# Side-chain choices in a nanobody designed against ErpA

The target was the iron-sulfur cluster insertion protein ErpA from Alphaproteobacteria.

Target sequence: MQLPPKVTERAFARLAEIGAGDQGQALRVAVEGGGCSGFQYDIRLDRPAEDDLVLEGGGQKVVVDSVSLPFLEGAVIDFSEELIGARFTIENPNVSSSCGCGTSFAM

Starting nanobody, numbered sequentially along the chain: QLQLVESGGGLVQAGGSMRLSCAASGSKLSYGVGWHRQAPGKQRELVAAIISGRTYYDDSVKGRFTISRDNTKNTVYLQMNSLKVEDTAVYYCARNSGLSFDEWDYWGQGTQVTVSS

The two are predicted to dock like this:
């Protein structure tokens, strides 16, 4: 299956609001080993790297390294606009279970 | 290279007022900024924030403290009125990363506020 992750307009709008693209940065979404269910997301600002998948919108970029990409095929990267609960979210069809925190999962 | 420098702290009597300032340099405080405090023996806690045009106040300070910012001076303020002894703490200015409400990525050195009875 070669379904790249999707990034919503809300997620790109948040990146624009914080000025990430103006500083040459992108949102990096990575999957790391660890967490309560064996995997966890690492979401941070970072400069694009040579082997990254780059998703563009609104002058902003979201990047996924080649090791993380298989874990994120078909995922939707969005942003929750609640004040206190504001954060980037990932809806991932590859997940079999997740922790209550939403940042850890099993395949 | 964002740097944040707090000022305005000191000793004040209970019931008094004090205004803290946080001068930012190196980049703008465009998205979100807040004041945290850490009392002796306690964890650092968020006191007030301006994030994406919306304000937050901890319940312990609502009605007494006011956060504001002056974008032309790249400065944020905390006006503290009706101060109580329990407001004694080191107050820190911080920038919100914009990635989540709970993520603060740049911090000032802190300014001591001591409220005497």
């Amino acid at each position: 299956m070669q379904l790249p992750p999707k990034v919503t307009e809300r997620a790109f709008a948040r990146l624009a609001e914080i000025g990430a693209g103006d500083q040459g940065q992108a949102l990096r979404v990575a999957v790391e080993g660890g967490g309560c269910s064996g995997f966890q997301y690492d979401i941070r600002l970072d400069r694009p790297a040579e082997d990254d998948l780059v998703l563009e919108g609104g002058g902003q970029k979201v990047v996924v390294d080649s090791v993380s990409l298989p874990f994120l095929e078909g995922a939707v990267i969005d942003f929750s606009e609640e004040l206190i609960g504001a954060r980037f979210t990932i809806e991932n069809p590859n997940v079999s279970s997740s922790c209550g925190c939403g940042t850890s999962f099993a395949m | 290279q964002l740097q944040l420098v707090e000022s305005g702290g000191g000793l004040v009597q209970a019931g008094g007022s004090m205004r803290l300032s946080c001068a930012a340099s190196g980049s703008k405080l465009s998205y979100g900024v807040g004041w945290h405090r850490q009392a002796p023996g306690k964890q650092r806690e968020l006191v007030a924030a301006i994030i994406s045009g919306r304000t937050y106040y901890d319940d312990s300070v609502k009605g007494r403290f006011t956060i504001s910012r002056d974008n032309t001076k790249n400065t944020v303020y905390l006006q503290m009125n009706s101060l109580k002894v329990e407001d004694t703490a080191v107050y820190y200015c911080a920038r919100n990363s914009g990635l989540s409400f709970d993520e603060w990525d740049y911090w000032g050195q802190g300014t001591q506020v001591t409220v005497s009875s």

All structures and binding effects described here were computed, and none were measured.

## CDR3 and CDR1 at the target helix

Round 1 tried Gly98Asp in the binder's CDR3, and the call was that predicted binding went far down. Gly98 had only grazed target Arg14, Ile18, Phe79 and Phe88. With aspartate there, the complex could not be modelled reliably. A charged side chain may have been hard to fit into this largely hydrophobic spot. The starting design remained the running best.

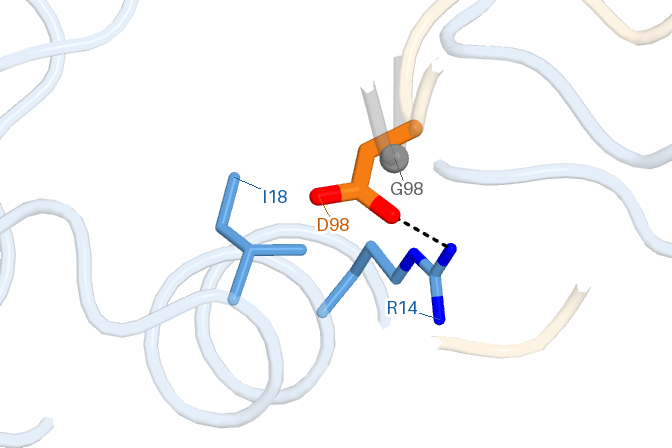
Gly98Asp near target Arg14 and Ile18, with the old side chain in gray, the new one in orange and target residues in blue. Here and below, any dashes link polar atoms that lie close in one sampled model; the text goes by what most predictions agree on, which may be fewer bonds.

For Tyr31Phe, in CDR1, round 2 predicted higher binding to the target. Tyr31 had rested against Arg14, Glu17 and Ile18 of the target helix and hydrogen-bonded to Arg14. Phenylalanine kept the packing and gave up that bond, while the backbone of binder Gly98 gained one to Arg14. Removing the hydroxyl possibly freed the arginine for a better partner. Tyr31Phe became the running best.

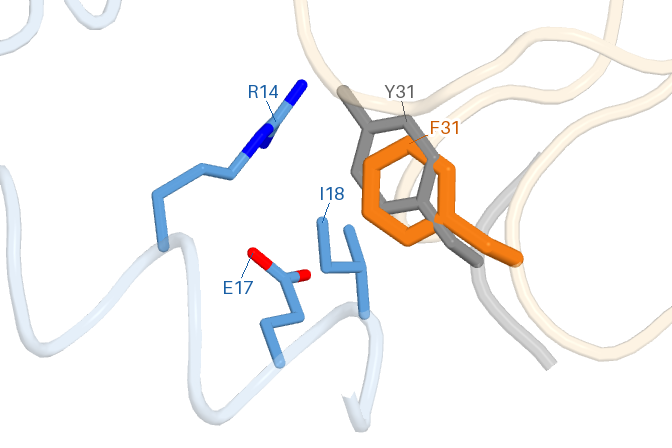
Tyr31Phe beside target Arg14, Glu17 and Ile18.

Round 3's replacement, Gly98Phe, was expected to weaken the complex greatly. Glycine had been supplying the backbone hydrogen bond to target Arg14, and the variant gave no trustworthy binding geometry. There was probably too little room for a ring where the loop approached the helix so closely. Gly98 stayed.

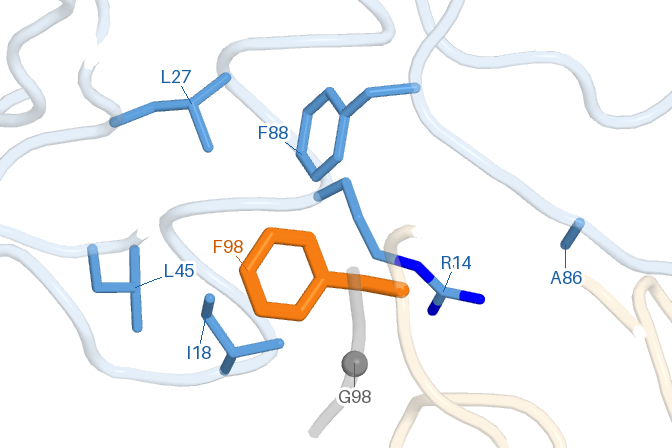
Gly98Phe with target Arg14, Ile18, Leu27, Leu45, Ala86 and Phe88.

In round 4, Phe31Ile was modelled as an affinity-enhancing change. Isoleucine still leaned on target Arg14 and Glu17 but lacked the ring's contact with Ile18, so the contacts alone did not explain the gain. A compact hydrophobic group may simply have fitted better against the aliphatic stems of those charged residues. The Ile31 design became the running best.

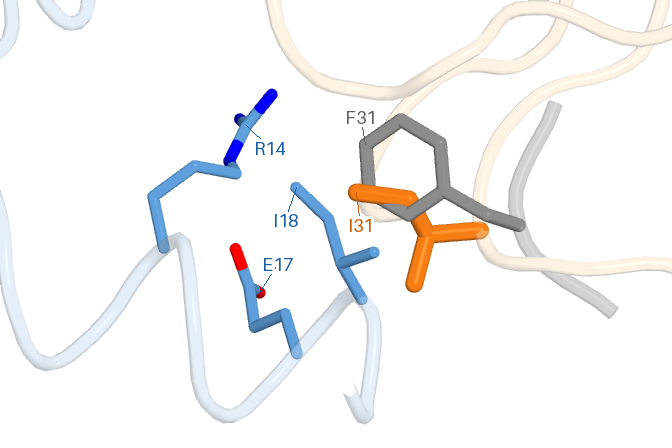
Phe31Ile beside target Arg14, Glu17 and Ile18.

## CDR3 between the strands and the helix

The call for Leu99Phe in round 5 was that predicted binding fell sharply. Binder Leu99 had nestled against Arg44, Leu45 and Phe88 on the target's strands. Phenylalanine kept these partners, reached target Ile18 and Leu27, and made a backbone-to-backbone hydrogen bond with Phe88. The added contacts did not account for the loss, though the rigid ring may have matched the surface less well than leucine. Leu99 was retained.

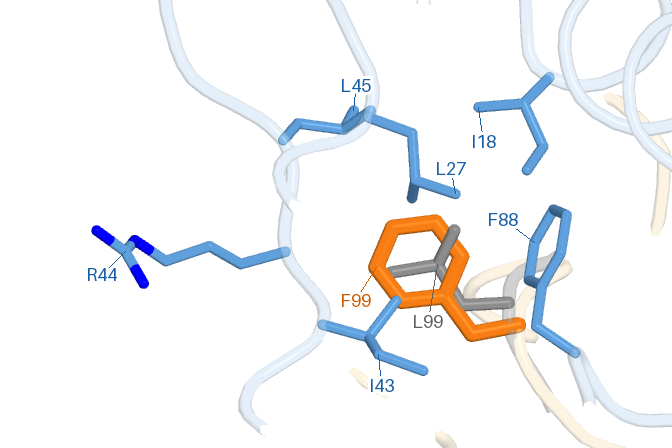
Leu99Phe among target Ile18, Leu27, Ile43, Arg44, Leu45 and Phe88.

For Ser100Glu in round 6, computed binding to the target was lower. Both residues lay against Arg87 on a target strand. An acid beside an arginine looks attractive on paper, but no salt bridge appeared, so glutamate may have paid a desolvation cost for little return. The running best kept its serine.

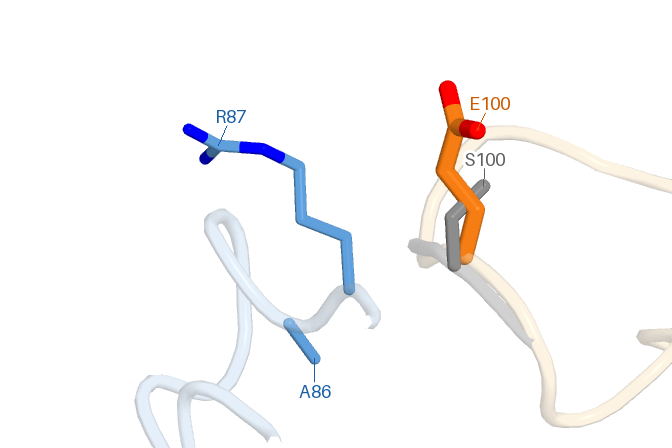
Ser100Glu next to target Ala86 and Arg87.

Round 7 brought Ser97Phe, which was expected to leave the complex much weaker. Binder Ser97 had made only glancing contact with target Ile18, and the variant could not be placed on the target with confidence. Light contact need not mean spare room, and the ring may have crowded the interface or reshaped CDR3. It was dropped.

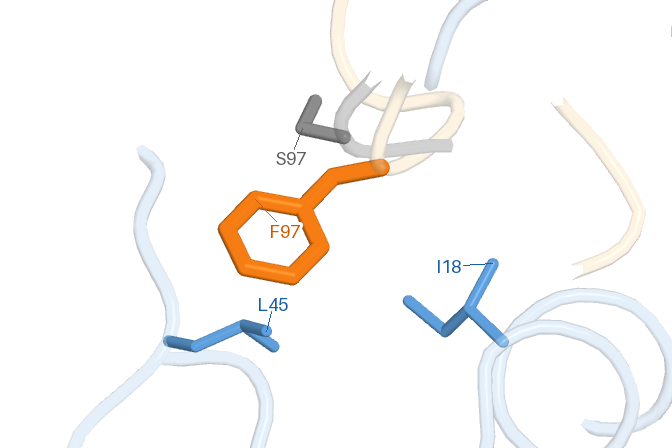
Ser97Phe with target Ile18 and Leu45.

Gly98Ile, in round 8, came out as a strongly affinity-reducing change in the prediction. Where glycine had bonded through its backbone to target Arg14, isoleucine left no dependable model to inspect. With charged, aromatic and aliphatic replacements all faring badly, the likely issue was having a side chain there at all. The running best stood.

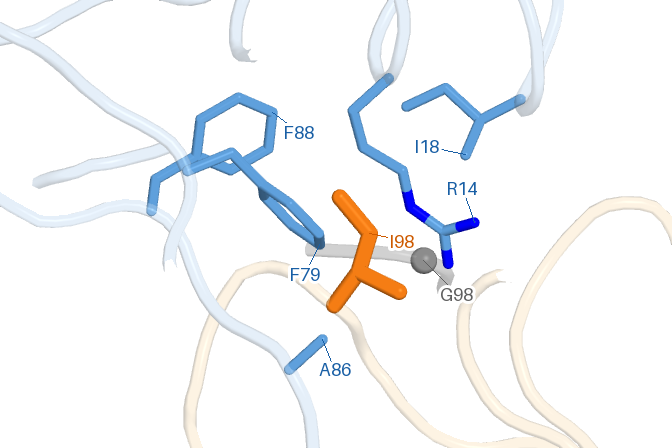
Gly98Ile with target Arg14, Ile18, Phe79, Ala86 and Phe88.

For Ser100Thr in round 9, the call was a steep drop in predicted binding. Threonine touched target Arg87 just as serine had, so the contacts offered no explanation. Its extra methyl group creates a branch next to the backbone, which might have disturbed the shape of the loop. Ser100 stayed.

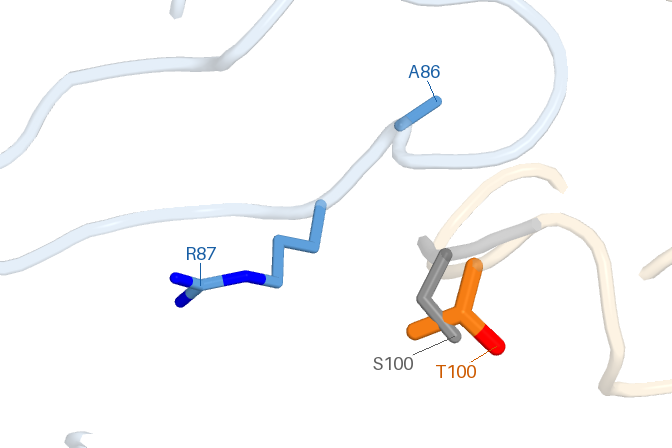
Ser100Thr next to target Ala86 and Arg87.

With Gly98Val in round 10, modelled binding was far lower. The running best had held this stretch of backbone against target Arg14, whereas the variant had no reliable bound arrangement. Even a modest side chain seemed too much, whether for lack of space or because the loop needed backbone angles that glycine adopts most easily. Valine was discarded.

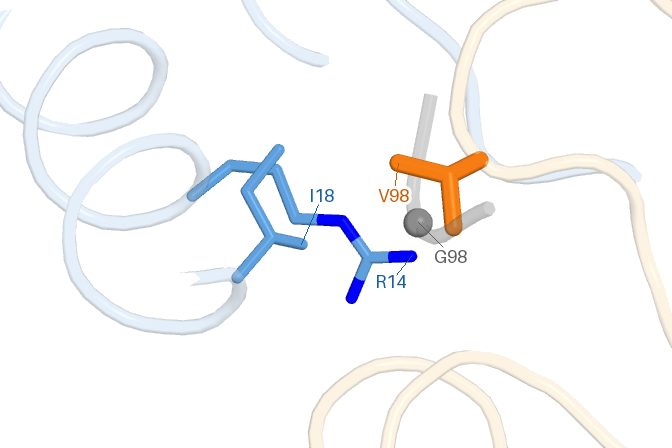
Gly98Val near target Arg14 and Ile18.

Round 11's Ser100Pro was expected to weaken the complex severely. Serine had sat against target Arg87, and the proline variant's placement was too uncertain to assign contacts. Proline restricts the backbone and removes its amide hydrogen. That could have mattered right beside binder Phe101, whose backbone hydrogen-bonded to that of target Ala86. The replacement was not kept.

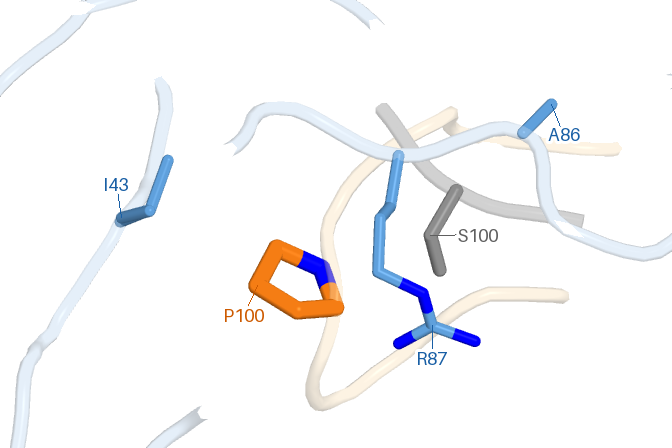
Ser100Pro laid onto the earlier design's pose, with target Ile43, Ala86 and Arg87.

Round 12 returned to Gly98Asp, now on the Ile31 design, and it was computed to be a strongly affinity-reducing change. Aspartate kept the backbone hydrogen bond to target Arg14 and added contact with Ile18, but the interface shifted around it. Binder Phe101 left target Leu83 for Arg14 and Phe79, while binder Ile51 picked up Leu83. Binder Arg54 lost its bond to the backbone of target Glu81, and binder Ser100 came away from target Arg87. Making room for a side chain apparently cost useful interactions elsewhere, and Gly98 remained.

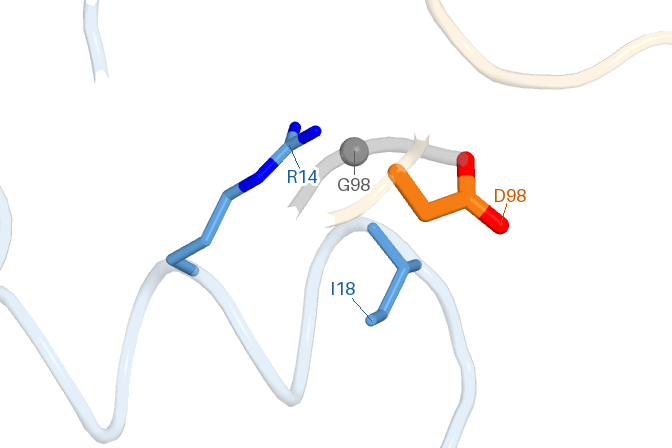
Gly98Asp near target Arg14 and Ile18.

## The CDR1 contact and the middle of CDR3

In round 13, the call for Ile31Gln was that predicted binding went far down. Isoleucine's packing against target Arg14 and Glu17 gave way to a backbone hydrogen bond to Arg14 and contact with Ile18. Binder Leu99 gained target Leu27, while binder Ser100 lost target Arg87. Together with the tyrosine and phenylalanine results, this suggested that position 31 preferred a nonpolar side chain despite its charged neighbours. Ile31 was carried forward.

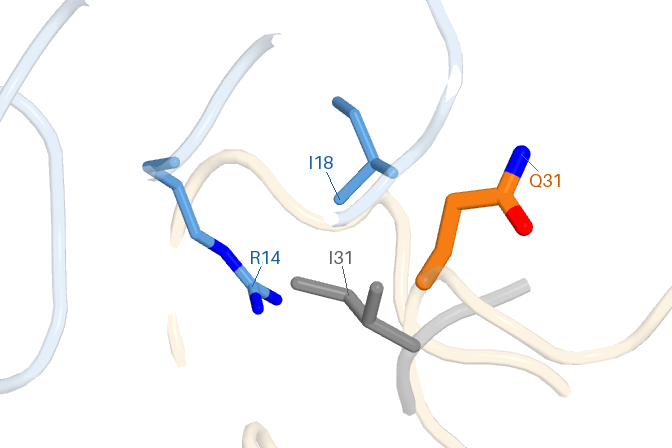
Ile31Gln with target Arg14 and Ile18, the old binder laid onto the new pose.

For Leu99Val in round 14, binding to the target was predicted to be lower. Valine still met target Leu45 and Phe88 and formed a backbone-to-backbone hydrogen bond with Phe88, but it no longer reached Arg44. Since both a shorter and a bulkier hydrophobic residue had lost ground, leucine's length and shape appeared to suit the site. Leu99 stayed.

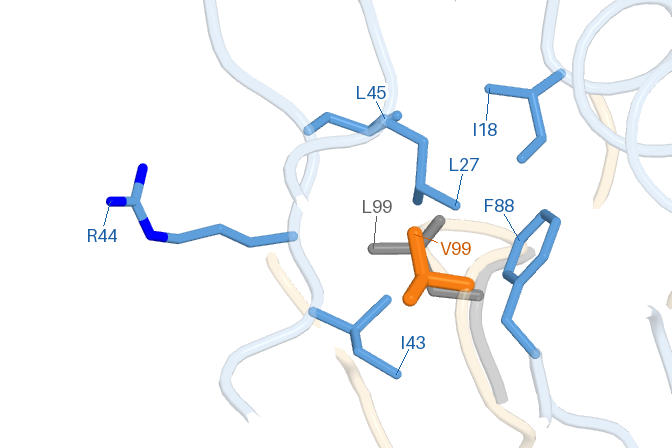
Leu99Val among target Ile18, Leu27, Ile43, Arg44, Leu45 and Phe88.

Phe101Tyr, in round 15, was expected to weaken the complex. Binder Phe101 had covered Leu83 and Ile84 in a target loop. Tyrosine preserved the Ile84 contact and the backbone bond to target Ala86, but lay against Gly85 and Ala86 instead of Leu83. Binder Ser100 also lost target Arg87. The hydroxyl plausibly pushed the ring out of its hydrophobic seat, and phenylalanine was retained.

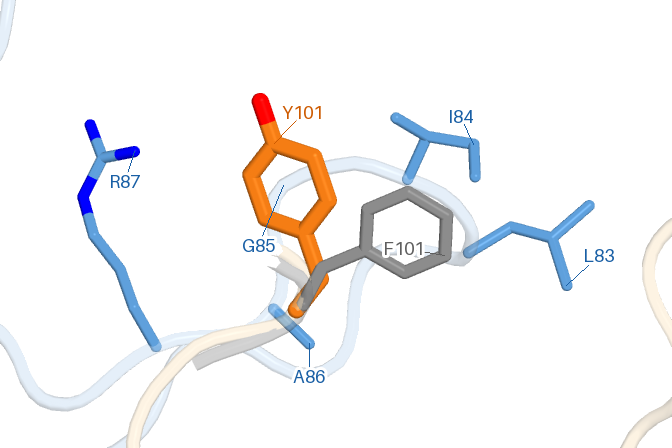
Phe101Tyr with target Leu83, Ile84, Gly85, Ala86 and Arg87.

## CDR2 and CDR3 around the helix and the Ile84 loop

Round 16 tested Ser52Thr in CDR2, a change modelled as affinity-reducing. Serine had hydrogen-bonded to target Glu17, whereas threonine only brushed Arg14 and Glu17. Both carry a hydroxyl, but the added methyl may have kept it from pointing at the carboxylate. The running best kept Ser52.

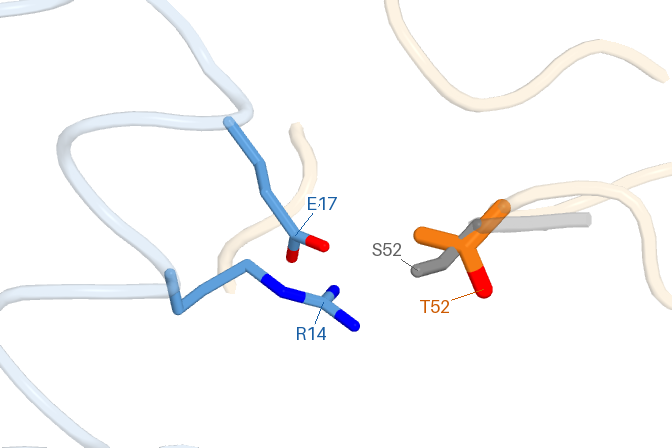
Ser52Thr beside target Arg14 and Glu17.

The call for Asp102Glu in round 17 was that predicted binding stayed about flat. Binder Asp102, in CDR3, had no persistent partner on the target, and the longer glutamate only skimmed target Ile84. That fitted a peripheral position where a swap preserving the charge mattered little. The running best did not change.

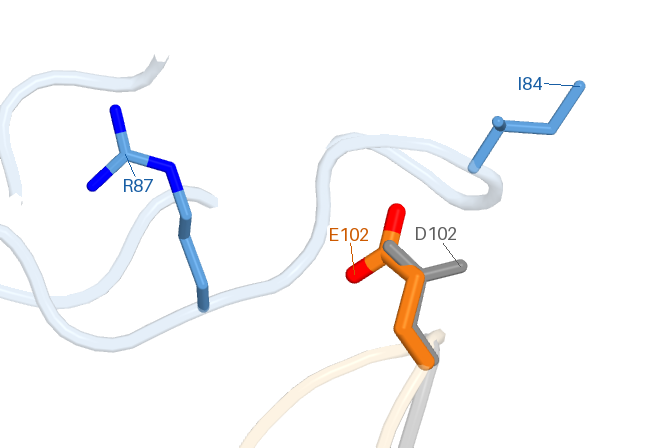
Asp102Glu with target Ile84 and Arg87.

For Ser100Phe in round 18, computed binding was much lower. The ring kept serine's contact with target Arg87 and added Ile43, so lost contacts were no explanation. Glutamate, threonine, proline and phenylalanine had all done worse than serine, suggesting that the loop needed a small, unconstrained residue here. Ser100 remained.

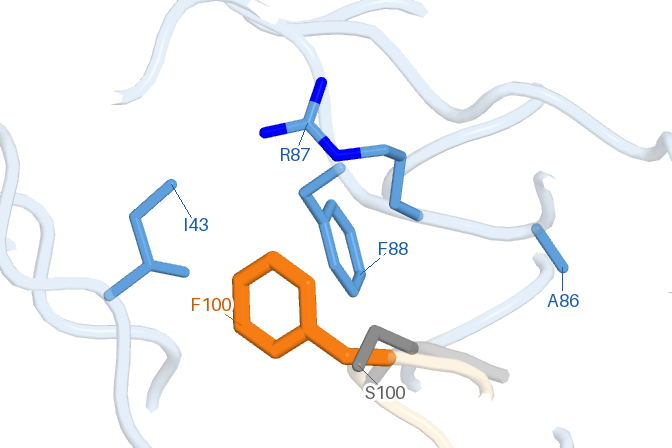
Ser100Phe with target Ile43, Ala86, Arg87 and Phe88.

In round 19, Tyr56Asp in CDR2 was expected to weaken the complex greatly. Tyrosine had rested on target Ile84, and aspartate found no lasting contact. Binder Phe101 also lost target Leu83 and Ile84 and touched Gly85 instead, while binder Ile31 gained target Ile18. The two aromatic residues seemed to hold this hydrophobic loop jointly, so removing one may have unsettled the other. Tyr56 was kept.

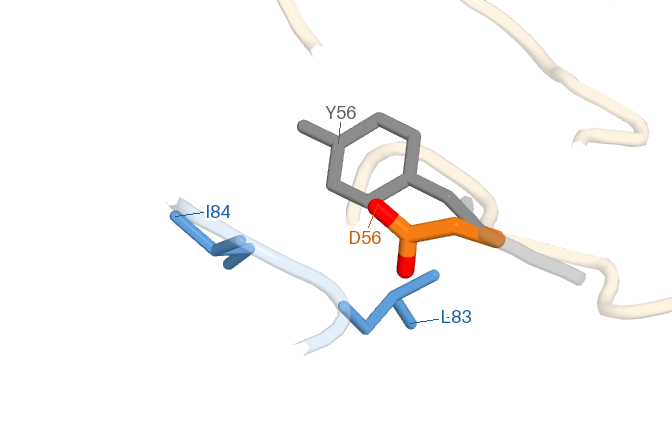
Tyr56Asp beside target Leu83 and Ile84.

## The whole interface

The overall best was the design from round 4. It differed from the start only by Tyr31Ile, reached through phenylalanine, and was predicted to bind far better, with a confidently modelled interface.

Final sequence: QLQLVESGGGLVQAGGSMRLSCAASGSKLSIGVGWHRQAPGKQRELVAAIISGRTYYDDSVKGRFTISRDNTKNTVYLQMNSLKVEDTAVYYCARNSGLSFDEWDYWGQGTQVTVSS

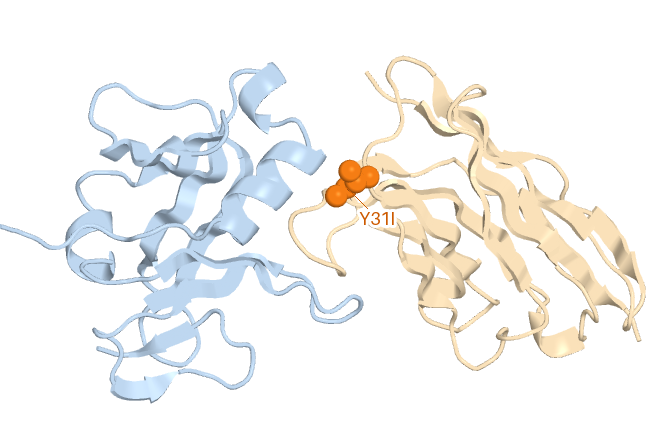
The final complex, with the target in pale blue, the binder in pale orange and the Tyr31Ile side chain as orange spheres.

At the target helix, the predictions favored a compact nonpolar side chain at binder position 31, with isoleucine lying against Arg14 and Glu17. They also favored serine at binder position 52 to hydrogen-bond with Glu17, and glycine at 98, whose backbone bonded to Arg14.

Along the target's strands, they favored binder Leu99 against Arg44, Leu45 and Phe88, and the small Ser100 beside target Arg87. At the target loop, they favored the binder's aromatic Tyr56 on Ile84, and Phe101 across Leu83 and Ile84 with its backbone bonded to Ala86. Binder Arg54 also touched target Leu83 and bonded to the backbone of Glu81, though it was never varied.

The predictions argued against any side chain at binder position 98, bulk at 97, larger or more rigid residues at 100, and added polarity at 31, 56 or 101. Even conservative replacements at 52, 99, 100 and 101 lowered predicted binding, and bigger rings at 99 and 100 lowered it sharply despite touching more of the target.